# Tuning a minibinder against UPF0225 protein F9K25_04390

This site on UPF0225 protein F9K25_04390, from Pseudomonadota, posed a mixed chemical problem. Aromatic and aliphatic side chains lay alongside acidic residues and exposed backbone groups, so a binder had to cover greasy surface without stranding polar atoms away from water.

Target sequence: MNAGSACPCDLGKAYAACCGPYLDHAQRPATAEALMRSRYSGYVLARKDYLLRTWHESTRPGALDLNDAGTVRWLGLKILRTEAGGPDDARGVVEFVARYKVGGKAHRLHETSRFVREGGQWFYLDGA

Starting binder, a helical design of 73 residues: LNEYIKLFIILRQMFGMSREKAKREVRRVIRENEGENAEAALRFFDSFLEALESGDTSGFTEEELELLRRARQ

The predicted pose of the binder on its target:
């Protein structure tokens, strides 16, 4: 991803000023929302190692198969709300809509994801 | 039709969806995409999921068997 390109997470920022530091430069998201956005960008950019290392060990899949990534074209992300998930919180919830295309038609995925902070680092736990 | 199985796998892996939630989402997508032809696609998808649960793989192609293995994760 070019540094000047728009970030996939649709925050209206360039990639280098949004998710790039997390994906490319080992910076840690300070909030559950920032982690959620960076993981969405990770899926768009097929960053398997980032997705696995930010997944909580209790829920992490044994394998992450991104061979079908081209089946789904991600069109954008909108965060609807957050519940806790701030820099000093232990847990966070992020509700969002991801738009995607499959079989030539656009669809909307409405999801609520849970996050936990351990050792000063946020991890994705699961979807509710 | 394999796109719907692949979508199911993505939803399970990317968002950690339960099988039931992923099934409902994929069935909705099938209805929206296929319109009047949805019934045949839904039967295909449902039979694939039944095979996943039962372990009975008779009658599936090698491509479909590979998808079954990946969906079990």
């Amino acid at each position: 991803m070019n540094a000047g390109s728009a970030c996939p997470c649709d925050l209206g920022k360039a990639y280098a000023a949004c998710c790039g530091p997390y994906l490319d430069h080992a910076q840690r998201p300070a909030t559950a929302e920032a982690l959620m956005r960076s993981r969405y960008s990770g899926y768009v950019l097929a960053r398997k190692d980032y997705l696995l290392r930010t997944w909580h060990e209790s829920t992490r899949p044994g394998a992450l198969d991104l061979n079908d990534a081209g089946t789904v074209r991600w069109l954008g992300l909108k965060i609807l709300r957050t519940e806790a998930g701030g820099p000093d919180d232990a847990r966070g919830v992020v509700e969002f809509v991801a738009r995607y295309k499959v079989g030539g038609k656009a669809h909307r995925l409405h999801e609520t994801s849970r996050f936990v902070r351990e050792g000063g680092q946020w991890f994705y736990l699961d979807g509710a | 039709l394999n796109e719907y199985i692949k979508l199911f796998i993505i939803l399970r892996q990317m968002f950690g969806m339960s099988r039931e939630k992923a099934k409902r989402e994929v069935r909705r997508v099938i209805r929206e995409n296929e319109g009047e032809n949805a019934e045949a696609a839904l039967r295909f998808f449902d039979s694939f999921l039944e095979a996943l649960e039962s372990g009975d793989t008779s009658g599936f192609t090698e491509e479909e068997l590979e998808l079954l293995r990946r969906a079990r994760q």

At the outset, the binder's first helix lay against target residues including Y43, W74 and Y100. Its second helix followed the target strand from K105 to E111, and its fourth reached target D65 and D68. Structures and outcomes alike were computed: each change was judged by how a prediction rated the interface, and nothing was measured in a lab. Every mutant was built on the current lead, beginning with the starting design.

1. L7Q was predicted to destabilize the complex. The binder's L7, in the first helix, had rested against target Y100, and with glutamine there the binder could not be placed reliably. A polar amide was probably a poor substitute for leucine against an aromatic ring. The starting design remained the current lead.

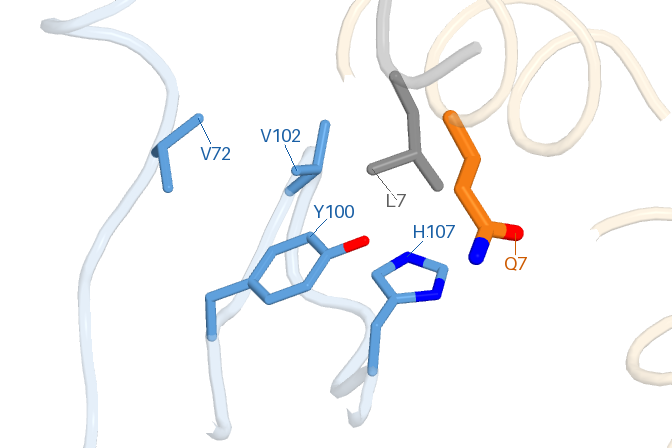
L7Q near target V72, Y100, V102 and H107, with the old side chain in gray, the new one in orange and target residues in blue. Here and below, any dashes link polar atoms that lie close in one sampled model; the text follows the consensus of the predictions, so the two can differ.

2. E25Q improved predicted binding and became the current lead. In the second helix, the glutamate had hydrogen bonded to target Y100 and leaned on L109. Glutamine kept those contacts and added a hydrogen bond to the backbone of target R108, while binder L7 gained contact with target V102. Unlike a carboxylate, an amide can donate a hydrogen bond to a backbone carbonyl, and it may also have been easier to bury beside a leucine.

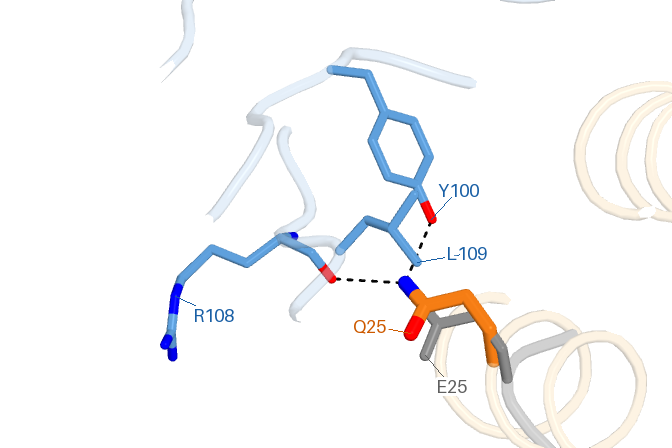
E25Q with target Y100, R108 and L109.

3. M17I+N33Y gave a far poorer predicted binder and was dropped. In the loop after the first helix, isoleucine kept methionine's contact with target L109 but lost E111. In the second helix, tyrosine still touched target K105 but traded asparagine's hydrogen bonds to H107 and the V102 backbone for a bond to the A106 backbone. Binder K6, L7 and Q25 also lost packing contacts. Because the changes came together, neither could be blamed alone.

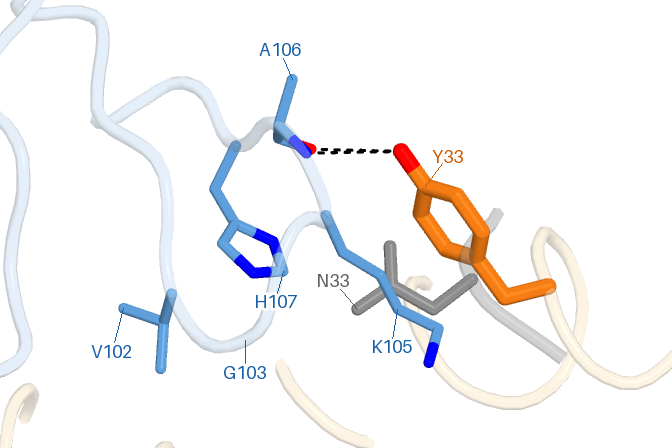
N33Y with target V102, G103, K105, A106 and H107.

4. V29T left predicted binding essentially unchanged. Threonine is close to valine in shape, and it preserved this second-helix position's contact with target H107 while adding a hydrogen bond to Y100. That bond may only have repaid the cost of taking a hydroxyl out of water. The current lead kept valine.

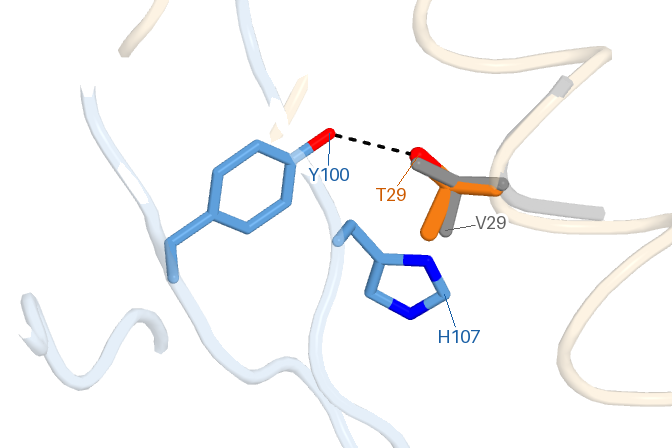
V29T beside target Y100 and H107.

5. R28E was neither favored nor disfavored by the calculation, and it was not carried forward. In the current lead, this second-helix arginine only grazed target R108, and glutamate found no lasting partner. Such a marginal role would explain why even a charge reversal was tolerated.

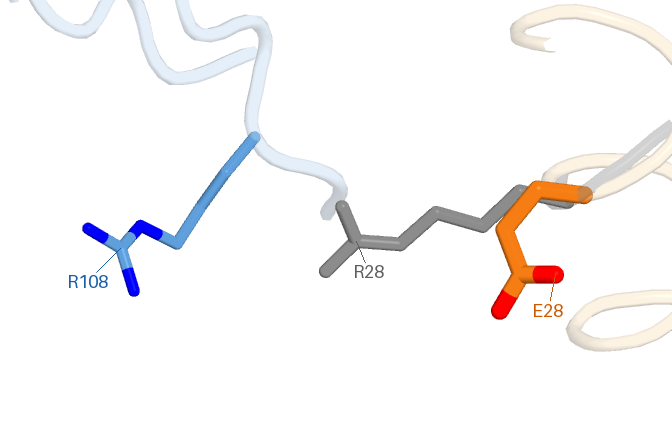
R28E near target R108.

6. With Q13H, predicted binding was reduced, so glutamine stayed. Histidine at this first-helix position still lay against target L64 and D65 and bonded to the D65 backbone, but the hydrogen bond from its own backbone to target Y43 disappeared. The stiffer ring may have nudged the binder's main chain out of position.

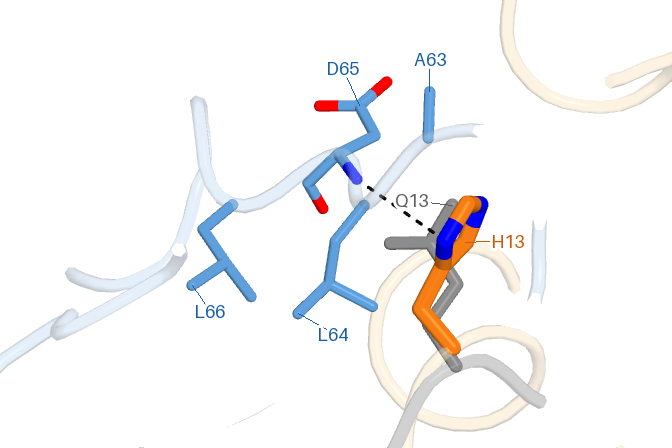
Q13H with target A63, L64, D65 and L66.

7. The Q25V mutant was predicted to bind far more weakly and was discarded. Glutamine had linked target Y100, the R108 backbone and L109, whereas valine yielded no trustworthy arrangement of the complex to inspect. A short, branched hydrocarbon cannot make the amide's hydrogen bonds, which plausibly contributed to the loss.

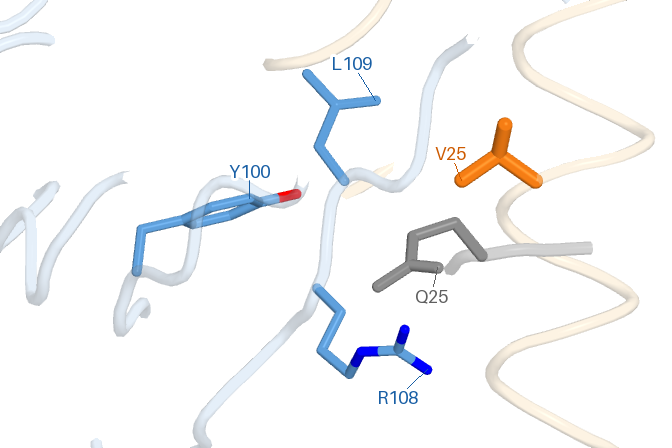
Q25V with target Y100, R108 and L109.

8. F15I was strongly disfavored by the calculation. At the end of the first helix, phenylalanine had nestled among target M36, F96 and L109, with its backbone bonded to Y124. With isoleucine the binder shifted, and this position met target Y43 and W74 instead. Binder I10, Q13 and M14 found new contacts, while K6 and L7 lost some of theirs. The large, flat ring appeared to anchor the helix in a way isoleucine could not, and it was retained.

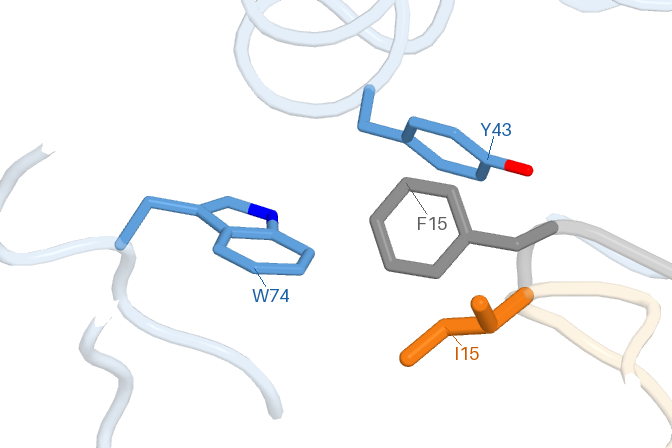
F15I with target Y43 and W74, the old binder superimposed on the new pose.

9. K6S made a poorer predicted binder and was set aside. Like the first-helix lysine, serine touched target D68 and T71, and it even hydrogen bonded to D68, although binder L7 lost contact with target V102. A long, positive side chain probably suited this acidic neighborhood better than a short, neutral one.

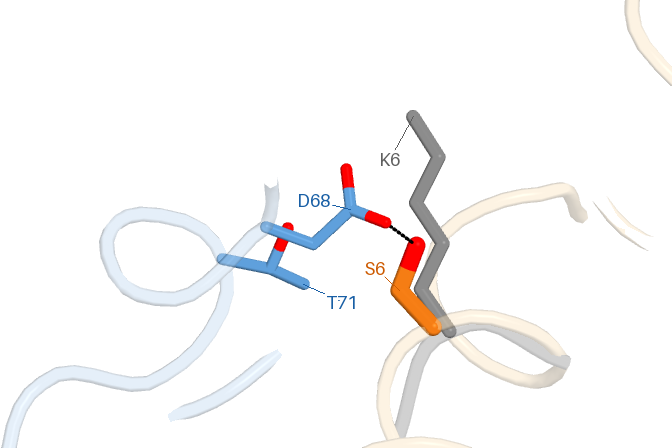
K6S beside target D68 and T71.

10. M17L was predicted to stabilize the complex and joined E25Q in the current lead. The loop methionine had touched target L109 and E111, while leucine touched only E111 in this model, so the contacts did not explain the gain. Leucine's lower flexibility may have helped. The earlier isoleucine offered no clean comparison, having come with N33Y.

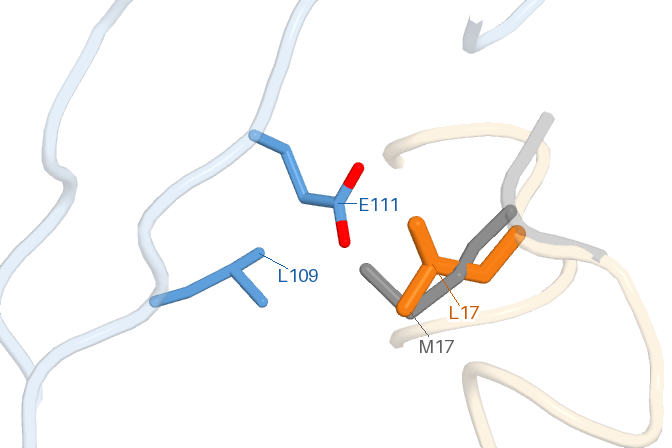
M17L with target L109 and E111.

11. K6N reduced predicted binding, and lysine was kept. Asparagine maintained contact with target D68 and T71 and added a hydrogen bond to T71, while binder Q13 stopped packing against target D65. As with serine, a new hydrogen bond apparently could not make up for lysine's charge or reach.

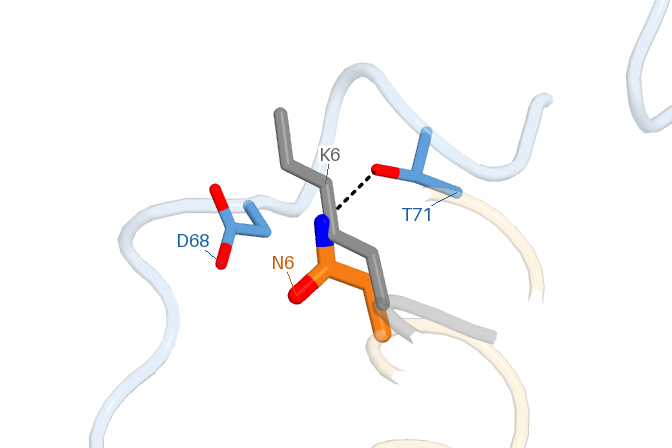
K6N beside target D68 and T71.

12. Q25P was disfavored by the calculation and left behind. Proline still touched target L109 but lost the hydrogen bonds to Y100 and the R108 backbone. Binder F15 and G16 gained contacts, while E3 and Q13 lost some. Together with valine, this pointed to a need for the amide, though proline may also have strained the helix.

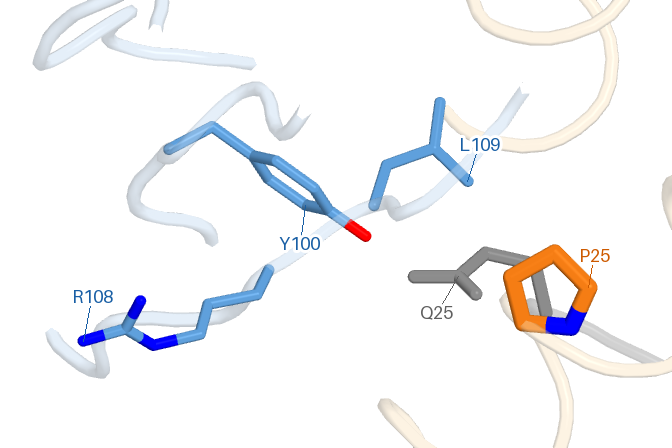
Q25P with target Y100, R108 and L109.

13. The R70K mutant was predicted to bind more tightly and became the current lead. Lysine preserved the fourth helix's salt bridges to target D65 and D68, so the visible differences lay elsewhere. Binder K6 gained a salt bridge to target D68, binder F15 reached target M36, and the binder's G16 backbone bonded to target Y124. Meanwhile, binder I10 and Q13 let go of target D68 and D65, respectively. The smaller charged group may have allowed the first helix to settle differently.

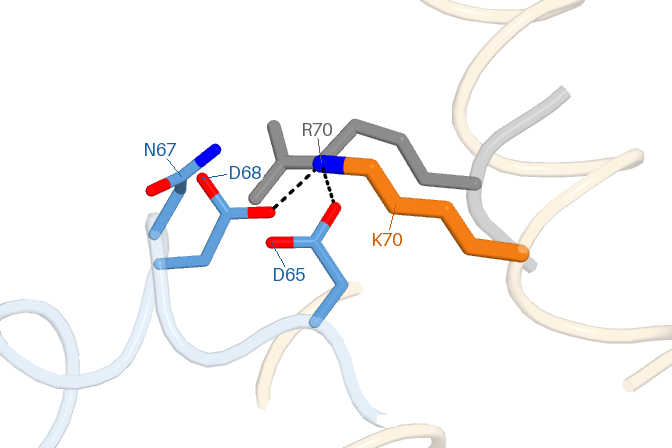
R70K with target D65, N67 and D68.

14. E32K+L68Y produced a better predicted binder, and both changes entered the current lead. In the second helix, lysine kept the backbone hydrogen bond to target K105 and the contact with H107, but it bonded to the A106 backbone where glutamate had bonded to H107. Binder position 68, in the fourth helix, had no persistent target contact as either leucine or tyrosine. Lysine can donate to backbone carbonyls and tyrosine might have affected the binder's own fold, but their contributions could not be separated.

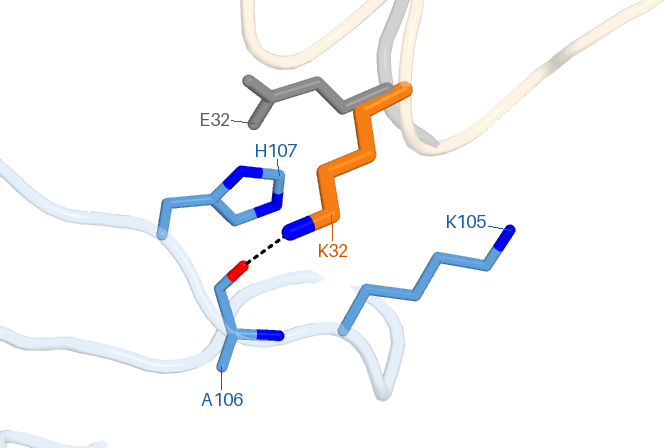
E32K with target K105, A106 and H107.

15. After E3K, predicted binding was about the same. Both side chains, near the start of the first helix, merely brushed target T71, V102 and G103. Charge seemed to matter little at this rim position, and glutamate stayed.

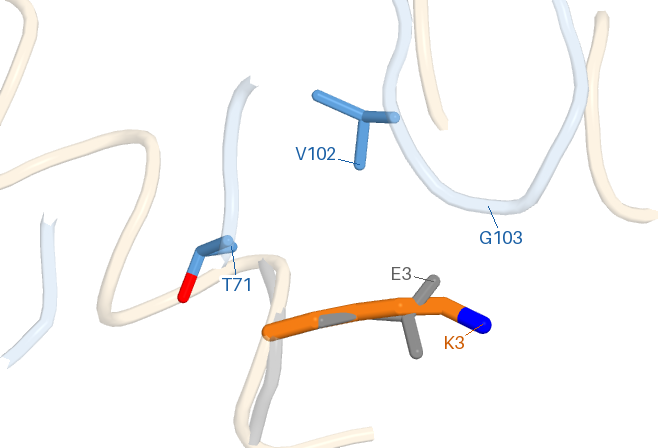
E3K near target T71, V102 and G103.

16. N33S was predicted to destabilize the complex and was not kept. Asparagine had hydrogen bonded to target H107 and the V102 backbone, whereas serine made only glancing contact. The neighboring binder K32 also lost its backbone bond to target K105, though binder Q13 gained contact with target L64. Serine was probably too short to bridge the same groups, and the bulky tyrosine tried earlier had not bridged them either.

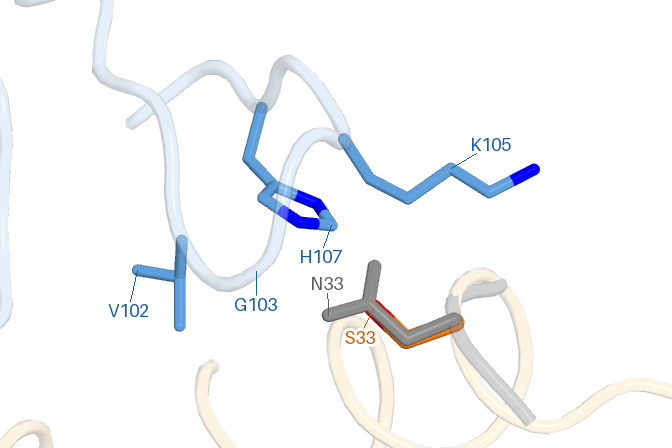
N33S with target V102, G103, K105 and H107.

The best design overall was mutant 14, carrying M17L+E25Q+E32K+L68Y+R70K. It was a far better predicted binder than the starting design, with a confidently modelled interface.

Final sequence: LNEYIKLFIILRQMFGLSREKAKRQVRRVIRKNEGENAEAALRFFDSFLEALESGDTSGFTEEELELYRKARQ

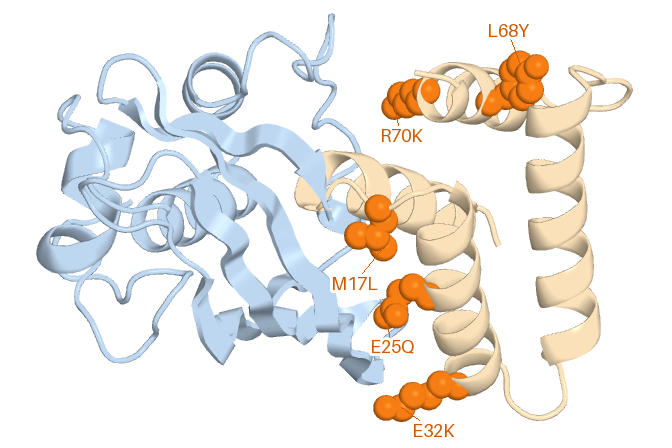
The final complex, with the target in pale blue, the binder in pale orange and the side chains that differ from the start as orange spheres.

Against this target, the predictions favored a hydrophobic core along the binder's first helix. That meant an aromatic ring at position 15 against target M36, W74, F96 and L109, and leucine at 7 against target Y100 and V102. Binder I10 and M14 extended this surface but were never varied. In the adjoining loop, leucine was preferred to methionine at 17.

Around that core, the calculation favored amides on the binder: Q25 to link target Y100 with the R108 backbone, N33 to link target H107 with the V102 backbone, and glutamine over histidine at 13. Target D65 and D68 were best matched by lysines at binder positions 6 and 70, while the untested binder K21 paired with target E111. Binder K32 and Y68 were supported only as a pair.

The changes to avoid, by these predictions, were a polar replacement for binder L7, loss of the ring at 15, removal of the amides at 13, 25 or 33, and short neutral residues at 6. Reversing the charge at peripheral positions 3 and 28 gained nothing, and an added hydrogen bond, as at 6 or 29, was not enough by itself to improve predicted binding.